Interviewer: The target is a YozE SAM-like domain-containing protein from Bacillota: MAKISFRNWIVKFESVDLPIGDLAKDIKTDSRFPKENDKEIIRRYLRNRRACKDAIETFENAWDYYLKSR

The starting design is a 91-residue minibinder: MERARRRVDAIIRLRYDPERDEIEVDIDVDGREFRFRSSDDDAFSDLMAILALFLREENYSFSGSFEDVRRALAEEFEDSDEGEVRVPLEA

How does it sit?

Designer: Its third strand lays Phe34 and Phe36 against target Phe13 and the Val16–Leu18 loop. From its helix, Asp42 and Asp46 form salt bridges with target Lys12, Ile50 meets target Phe13 and Ile20, and Ala52 and Leu53 touch target Tyr65. All structures and outcomes here are computed, with no experimental confirmation. Each design is built on and compared with the best so far, the template.

Interviewer: Does p.Phe34Tyr + p.Ser45Tyr + p.Ala52Phe bind more tightly or more loosely?

Designer: More loosely, by prediction. Binder Tyr34 keeps the loop contacts, Tyr45 rests against target Ser69, and Phe52 still meets target Tyr65. These contacts don't explain the decline.

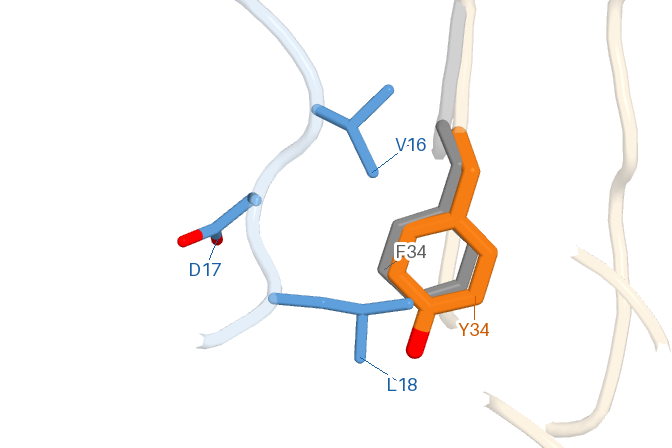
Substitution p.Phe34Tyr beside target Val16, Asp17 and Leu18, with the old side chain gray, the new orange and target residues blue. Throughout, dashed lines are the polar contacts of just the one model drawn; a bond that most other predictions lack is treated as absent in the text.

Interviewer: Does p.Asp41Asn lose affinity?

Designer: No, predicted affinity is about the same, and the template stays. Neither the acid nor the neutral amide contacts the target steadily, although binder Leu53 loses touch with target Asn61.

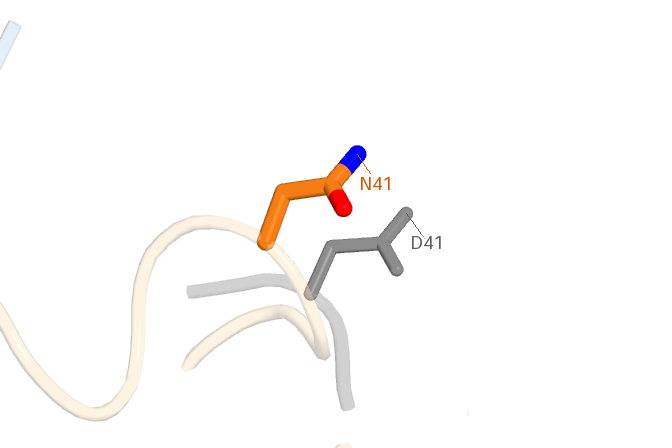
Substitution p.Asp41Asn, with no target residue near enough to draw.

Interviewer: Would dropping p.Arg32Leu + p.Ser45Asn + p.Ala52Gln + p.Glu57Met mean missing a better binder?

Designer: No, modelled binding declines. Binder position 57 trades target Pro19 for Asn61, and the strand's phenylalanines lose contacts with target Val16 and Asp17. A looser hold on that loop may outweigh new contacts along the binder's helix.

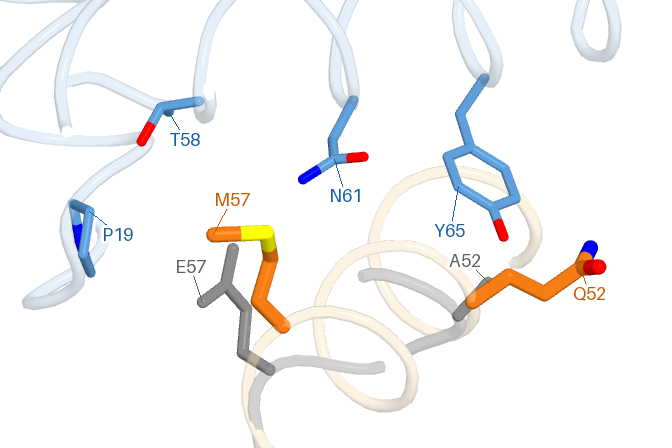
Substitutions p.Glu57Met + p.Ala52Gln with target Pro19, Thr58, Asn61 and Tyr65.

Interviewer: I need a binder at least as good as the template. Does p.Phe36Leu clear that bar?

Designer: No, it is predicted to fall far short. The ring lies against target Phe13 and Val16, whereas leucine leaves the binder without a reliable placement. This lone substitution suggests that the site needs a broad aromatic surface.

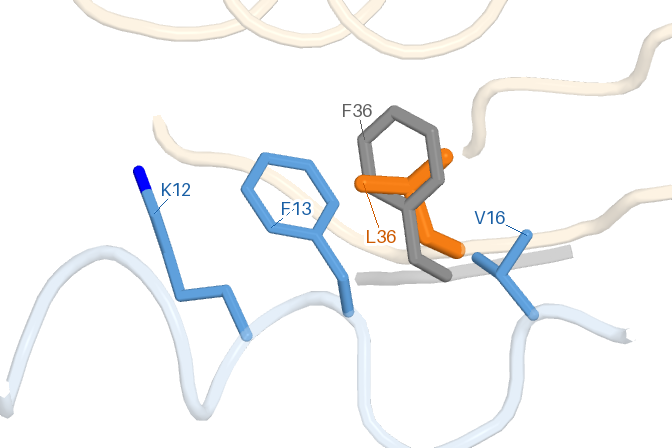
Substitution p.Phe36Leu with target Lys12, Phe13 and Val16.

Interviewer: Would p.Phe34Trp + p.Arg35Ile + p.Arg37Gln + p.Asp46Glu count as affinity-maturing?

Designer: No, it sharply erodes predicted affinity. It alters both a ring on the target's loop and an acid paired with target Lys12, but no trustworthy complex emerges to show which matters.

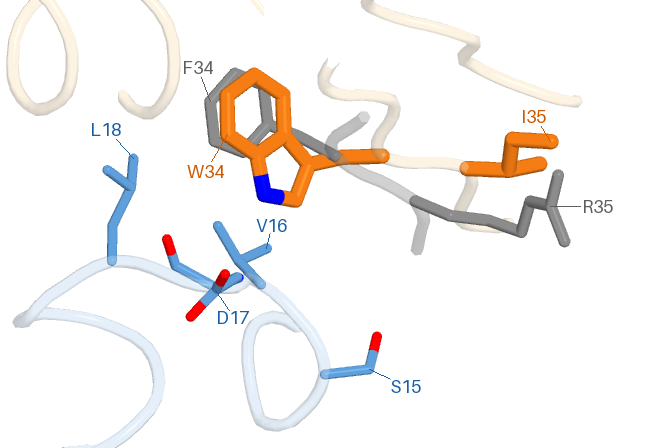
Substitutions p.Phe34Trp + p.Arg35Ile with target Ser15, Val16, Asp17 and Leu18.

Interviewer: Is binding tighter or looser with p.Phe34Tyr + p.Phe36Trp + p.Met48Gln + p.Ala49Leu?

Designer: Tighter, by prediction, and this becomes the template. Both larger rings keep their partners. Binder Gln48 now reaches target Tyr65, and Leu49 settles against target Phe13 and Tyr65, where alanine only grazes the surface. Filling that hydrophobic space plausibly offsets contacts lost at binder positions 52 to 54, though no substitution can be credited alone.

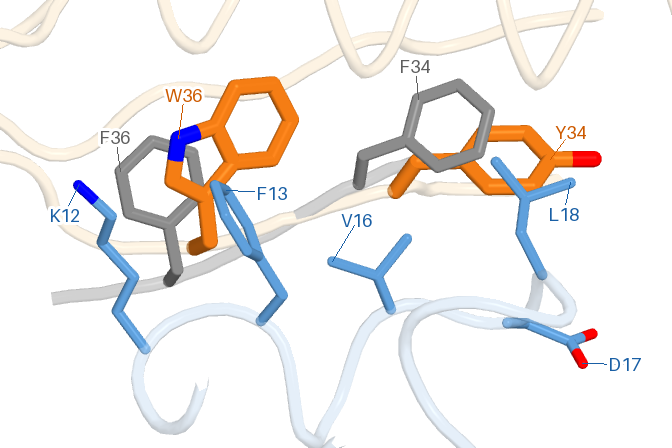
Substitutions p.Phe34Tyr + p.Phe36Trp with target Phe13, Val16, Asp17 and Leu18.

Interviewer: Does p.Ser38Ala + p.Asp42Arg + p.Leu49Lys + p.Glu57Asp lose affinity?

Designer: Yes, the predicted loss is large. The binder docks differently: position 42 gives up its salt bridge to target Lys12, and position 49 leaves the aromatic patch to pair with target Asp17. Positive charges probably suit neither original site.

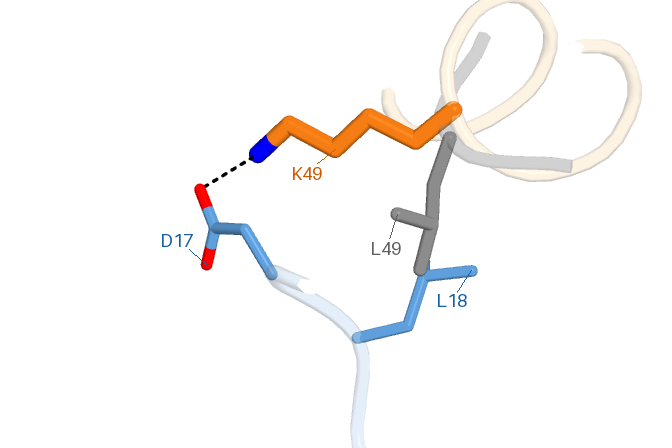
Substitution p.Leu49Lys with target Asp17 and Leu18, the old binder overlaid on the new pose.

Interviewer: If I set aside p.Asp46Glu, do I miss a better binder?

Designer: No, computed binding declines. Glutamate keeps its contacts with target Lys12 and Phe13 and adds a hydrogen bond to target Trp9, so the contacts offer no explanation. The longer side chain may be harder to accommodate.

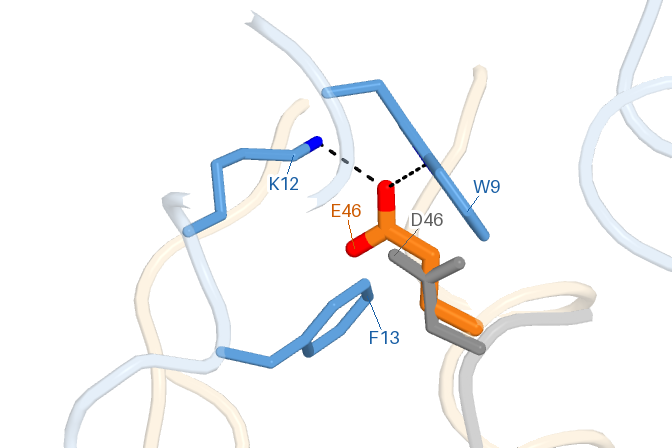
Substitution p.Asp46Glu with target Trp9, Lys12 and Phe13.

Interviewer: Does p.Asp41Pro at least match the template?

Designer: No, it falls short in the prediction. Neither residue holds a target contact. Since asparagine is tolerated here, proline's constraint on the helix backbone is a likelier cause than the lost charge.

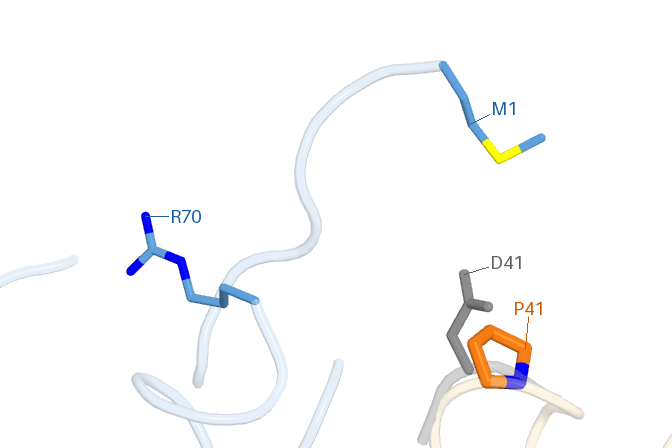
Substitution p.Asp41Pro with target Met1 and Arg70.

Interviewer: Does p.Leu53Arg mature affinity?

Designer: No, expected affinity drops steeply. Leucine nestles against target Ile20 and Asn61, while arginine yields no dependable pose. A long, charged side chain probably fits poorly in this largely nonpolar spot.

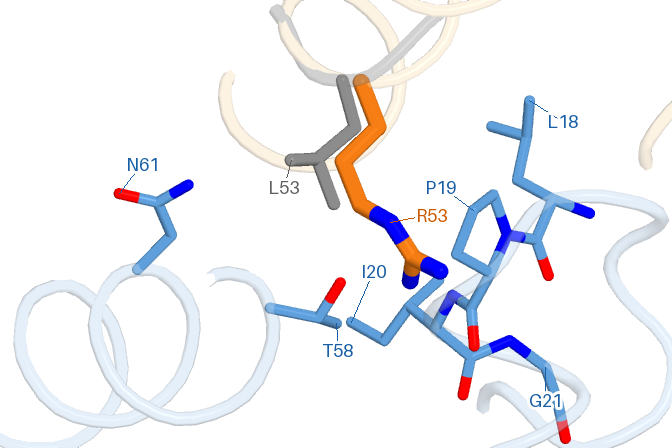
Substitution p.Leu53Arg overlaid on the earlier pose, with target Leu18, Ile20, Thr58 and Asn61.

Interviewer: Does p.Leu53Ile bind more tightly or more loosely?

Designer: More tightly in the model, making it the template. Isoleucine keeps target Ile20 and exchanges Asn61 for Leu18. Binder Phe54 also regains target Leu18, and binder Arg56 gains a salt bridge to target Asp54 and a hydrogen bond to Thr58. Branching nearer the backbone seems to seat this stretch of helix better.

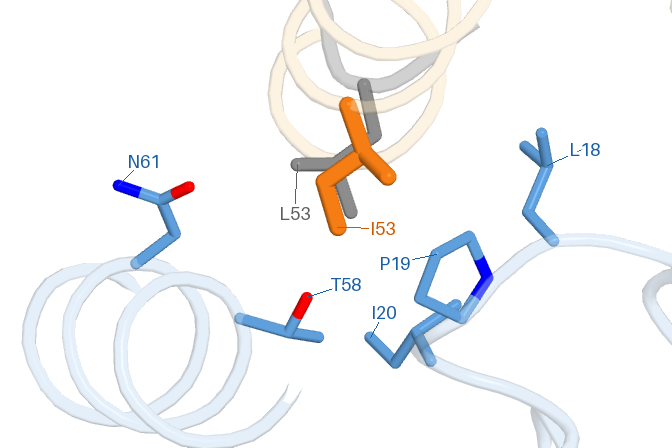
Substitution p.Leu53Ile with target Leu18, Ile20, Thr58 and Asn61.

Interviewer: Does p.Glu57Arg cost affinity?

Designer: No, predicted affinity is roughly preserved, so the template stands. Arginine keeps target Leu18 and Pro19 and replaces a like-charge encounter with target Asp54 by a salt bridge. However, binder Arg56 loses target Asp54 and Thr58, so the effects may cancel.

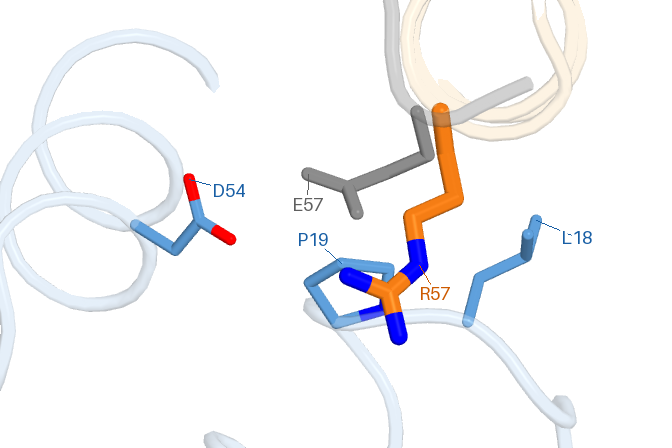
Substitution p.Glu57Arg with target Leu18, Pro19 and Asp54.

Interviewer: Would discarding p.Asp9Glu + p.Trp36Phe + p.Ser45Asp + p.Glu57Pro mean missing a better binder?

Designer: No, predicted binding declines greatly, and the placement is uncertain. A smaller ring against target Phe13 and Val16, or a proline in the binder's helix, could contribute, but neither is isolated.

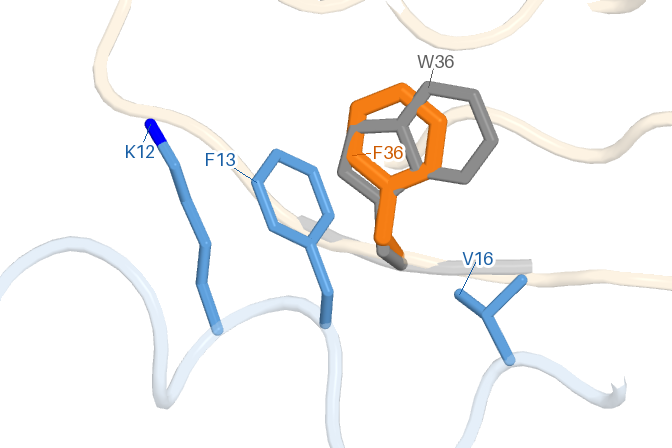
Substitution p.Trp36Phe overlaid on the earlier pose, with target Lys12, Phe13 and Val16.

Interviewer: Is p.Gln48Trp + p.Ile50Trp + p.Ile53Leu + p.Glu57Phe at least as good as the template?

Designer: No, it is computed to fall far short, with no convincing pose. Three bulky rings may crowd the helix face that meets target Phe13, Pro19, Ile20 and Tyr65, and the binder's favorable Ile53 is gone.

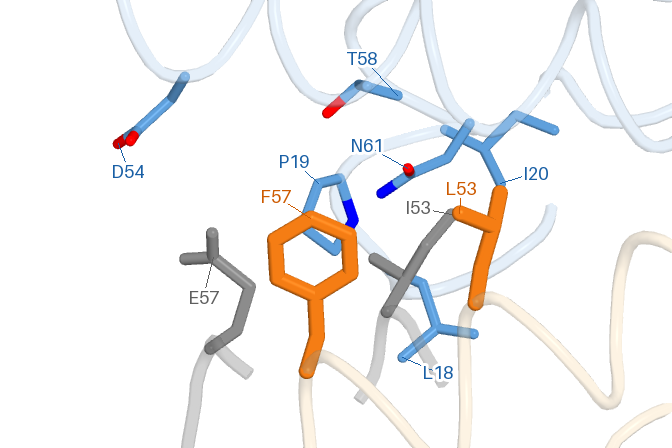
Substitutions p.Ile53Leu + p.Glu57Phe with target Leu18, Pro19, Ile20 and Asp54.

Interviewer: Would p.Arg37Lys + p.Asp42Tyr + p.Glu57Trp be affinity-maturing?

Designer: No, modelled affinity erodes severely. Binder position 42 swaps its salt bridge with target Lys12 for contact with Ser69. Binder Trp57 lies against target Pro19 and Asp54, perhaps displacing binder Arg56, which loses target Asp54 and Thr58.

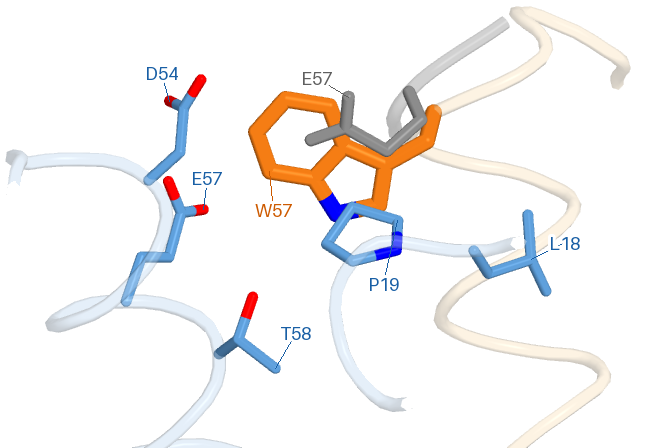
Substitution p.Glu57Trp with target Leu18, Pro19, Asp54 and Thr58.

Interviewer: Does p.Asp42Ala + p.Ser45Tyr + p.Leu55Met tighten or loosen binding?

Designer: It tightens predicted binding and becomes the template. Binder Tyr45 reaches target Lys68 and Ser69, and Ile50 adds target Val16, while Met55 makes no lasting contact. The added packing may outweigh lost salt bridges from binder positions 42 and 32 to target Lys12 and Asp17. Still, Tyr45 also appears in an earlier, weaker combination, so any benefit may depend on context.

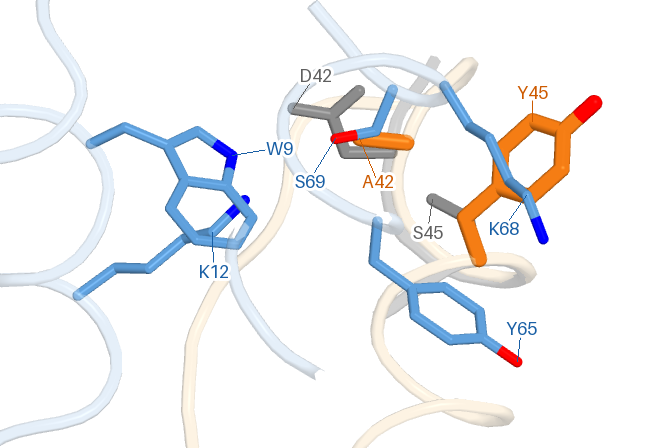
Substitutions p.Asp42Ala + p.Ser45Tyr with target Lys12, Tyr65, Lys68 and Ser69.

Interviewer: Does p.Gln48Glu + p.Leu49Met + p.Phe54Ile lose affinity?

Designer: Yes, a great deal, by prediction. Binder Glu48 lets go of target Tyr65, Met49 gains target Trp9 but loses Asn61 and Ala62, and Ile54 retains target Leu18. Binder Ile50 loses target Ile20 and binder Arg56 loses its salt bridges, suggesting a less well seated helix.

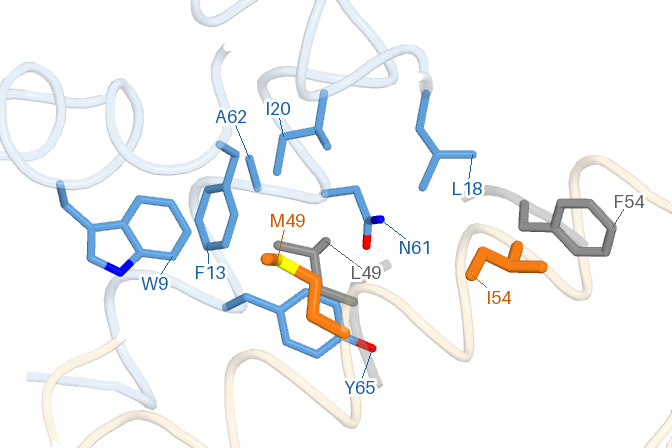
Substitutions p.Leu49Met + p.Phe54Ile with target Trp9, Phe13, Leu18, Ile20 and Tyr65.

Interviewer: Would leaving out p.Tyr45Lys + p.Asp46Ile + p.Leu49Glu cost me a better binder?

Designer: No, expected binding is far weaker, and no credible complex forms. Likely liabilities are removing the acid that pairs with target Lys12 and burying a charge among target Phe13, Ile20 and Tyr65.

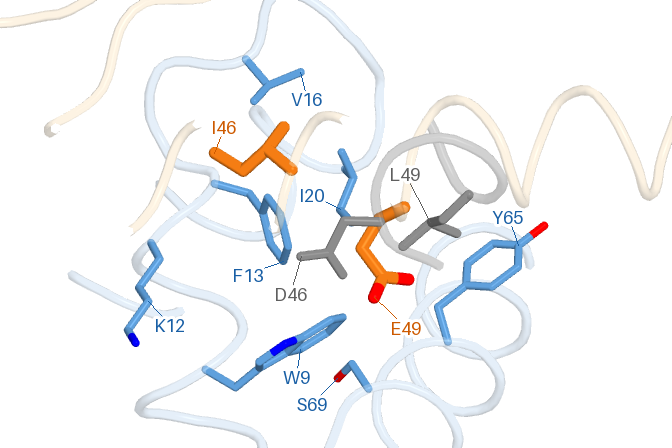
Substitutions p.Leu49Glu + p.Asp46Ile with target Lys12, Phe13, Ile20 and Tyr65.

Interviewer: Does p.Ile53Leu + p.Glu57Ser + p.Glu82Arg clear the template's bar?

Designer: No, it falls far short in the model. Binder Leu53 trades target Leu18 for Asn61, Ser57 loses target Pro19, and Arg82 has no steady target partner. Binder Arg56 loses target Asp54 and Thr58, consistent with undoing the earlier isoleucine gain, though the other substitutions may contribute.

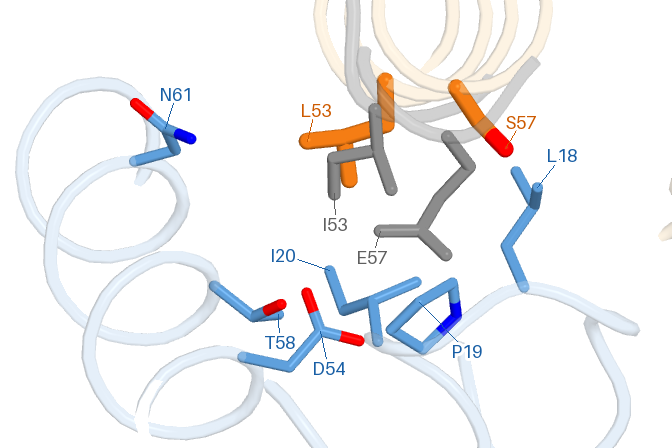
Substitutions p.Ile53Leu + p.Glu57Ser with target Leu18, Pro19, Ile20 and Asn61.

Interviewer: Which design comes out best overall?

Designer: The one carrying p.Phe34Tyr + p.Phe36Trp + p.Asp42Ala + p.Ser45Tyr + p.Met48Gln + p.Ala49Leu + p.Leu53Ile + p.Leu55Met. Its interface is confidently modelled, and it is predicted to bind far better than the start.

Its sequence is: MERARRRVDAIIRLRYDPERDEIEVDIDVDGREYRWRSSDDAAFYDLQLILAIFMREENYSFSGSFEDVRRALAEEFEDSDEGEVRVPLEA

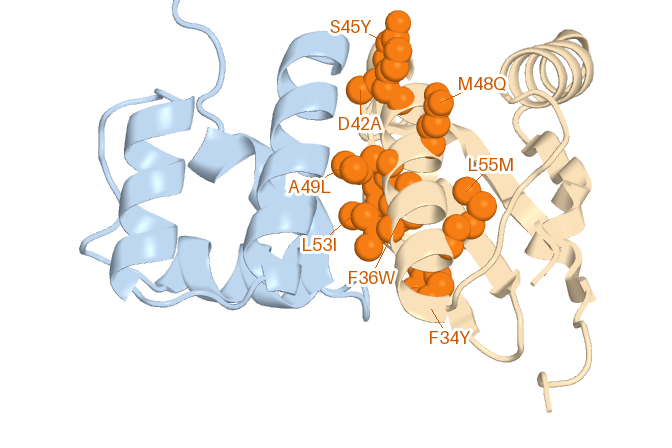
The whole final complex, target pale blue and binder pale orange, with side chains that differ from the start as orange spheres.

Interviewer: What does this target want from a binder?

Designer: The predictions favor aromatic rings at binder positions 34 and 36, covering target Phe13 and the Val16–Leu18 loop. On the helix, they favor a closely fitting hydrophobic core of Leu49, Ile50, Ile53 and Phe54 over target Phe13, Leu18, Ile20 and Tyr65. Shape matters enough that isoleucine beats leucine at 53.

Around that core, they favor a short acid at binder position 46 for target Lys12, and an arginine at 56 free to reach target Asp54, Glu57, Thr58 and Asn61. Binder Tyr45 and Gln48 extend the interface to target Tyr65, Lys68 and Ser69, though neither is tested alone. The salt bridge from binder position 42 appears dispensable, and position 57 accepts glutamate or arginine.

The predictions disfavor leucine at binder position 36, proline at 41, glutamate at 46 and arginine at 53. Less directly, the combined substitutions argue against a charge at 49 and against crowding positions 48, 50 and 57 with large rings.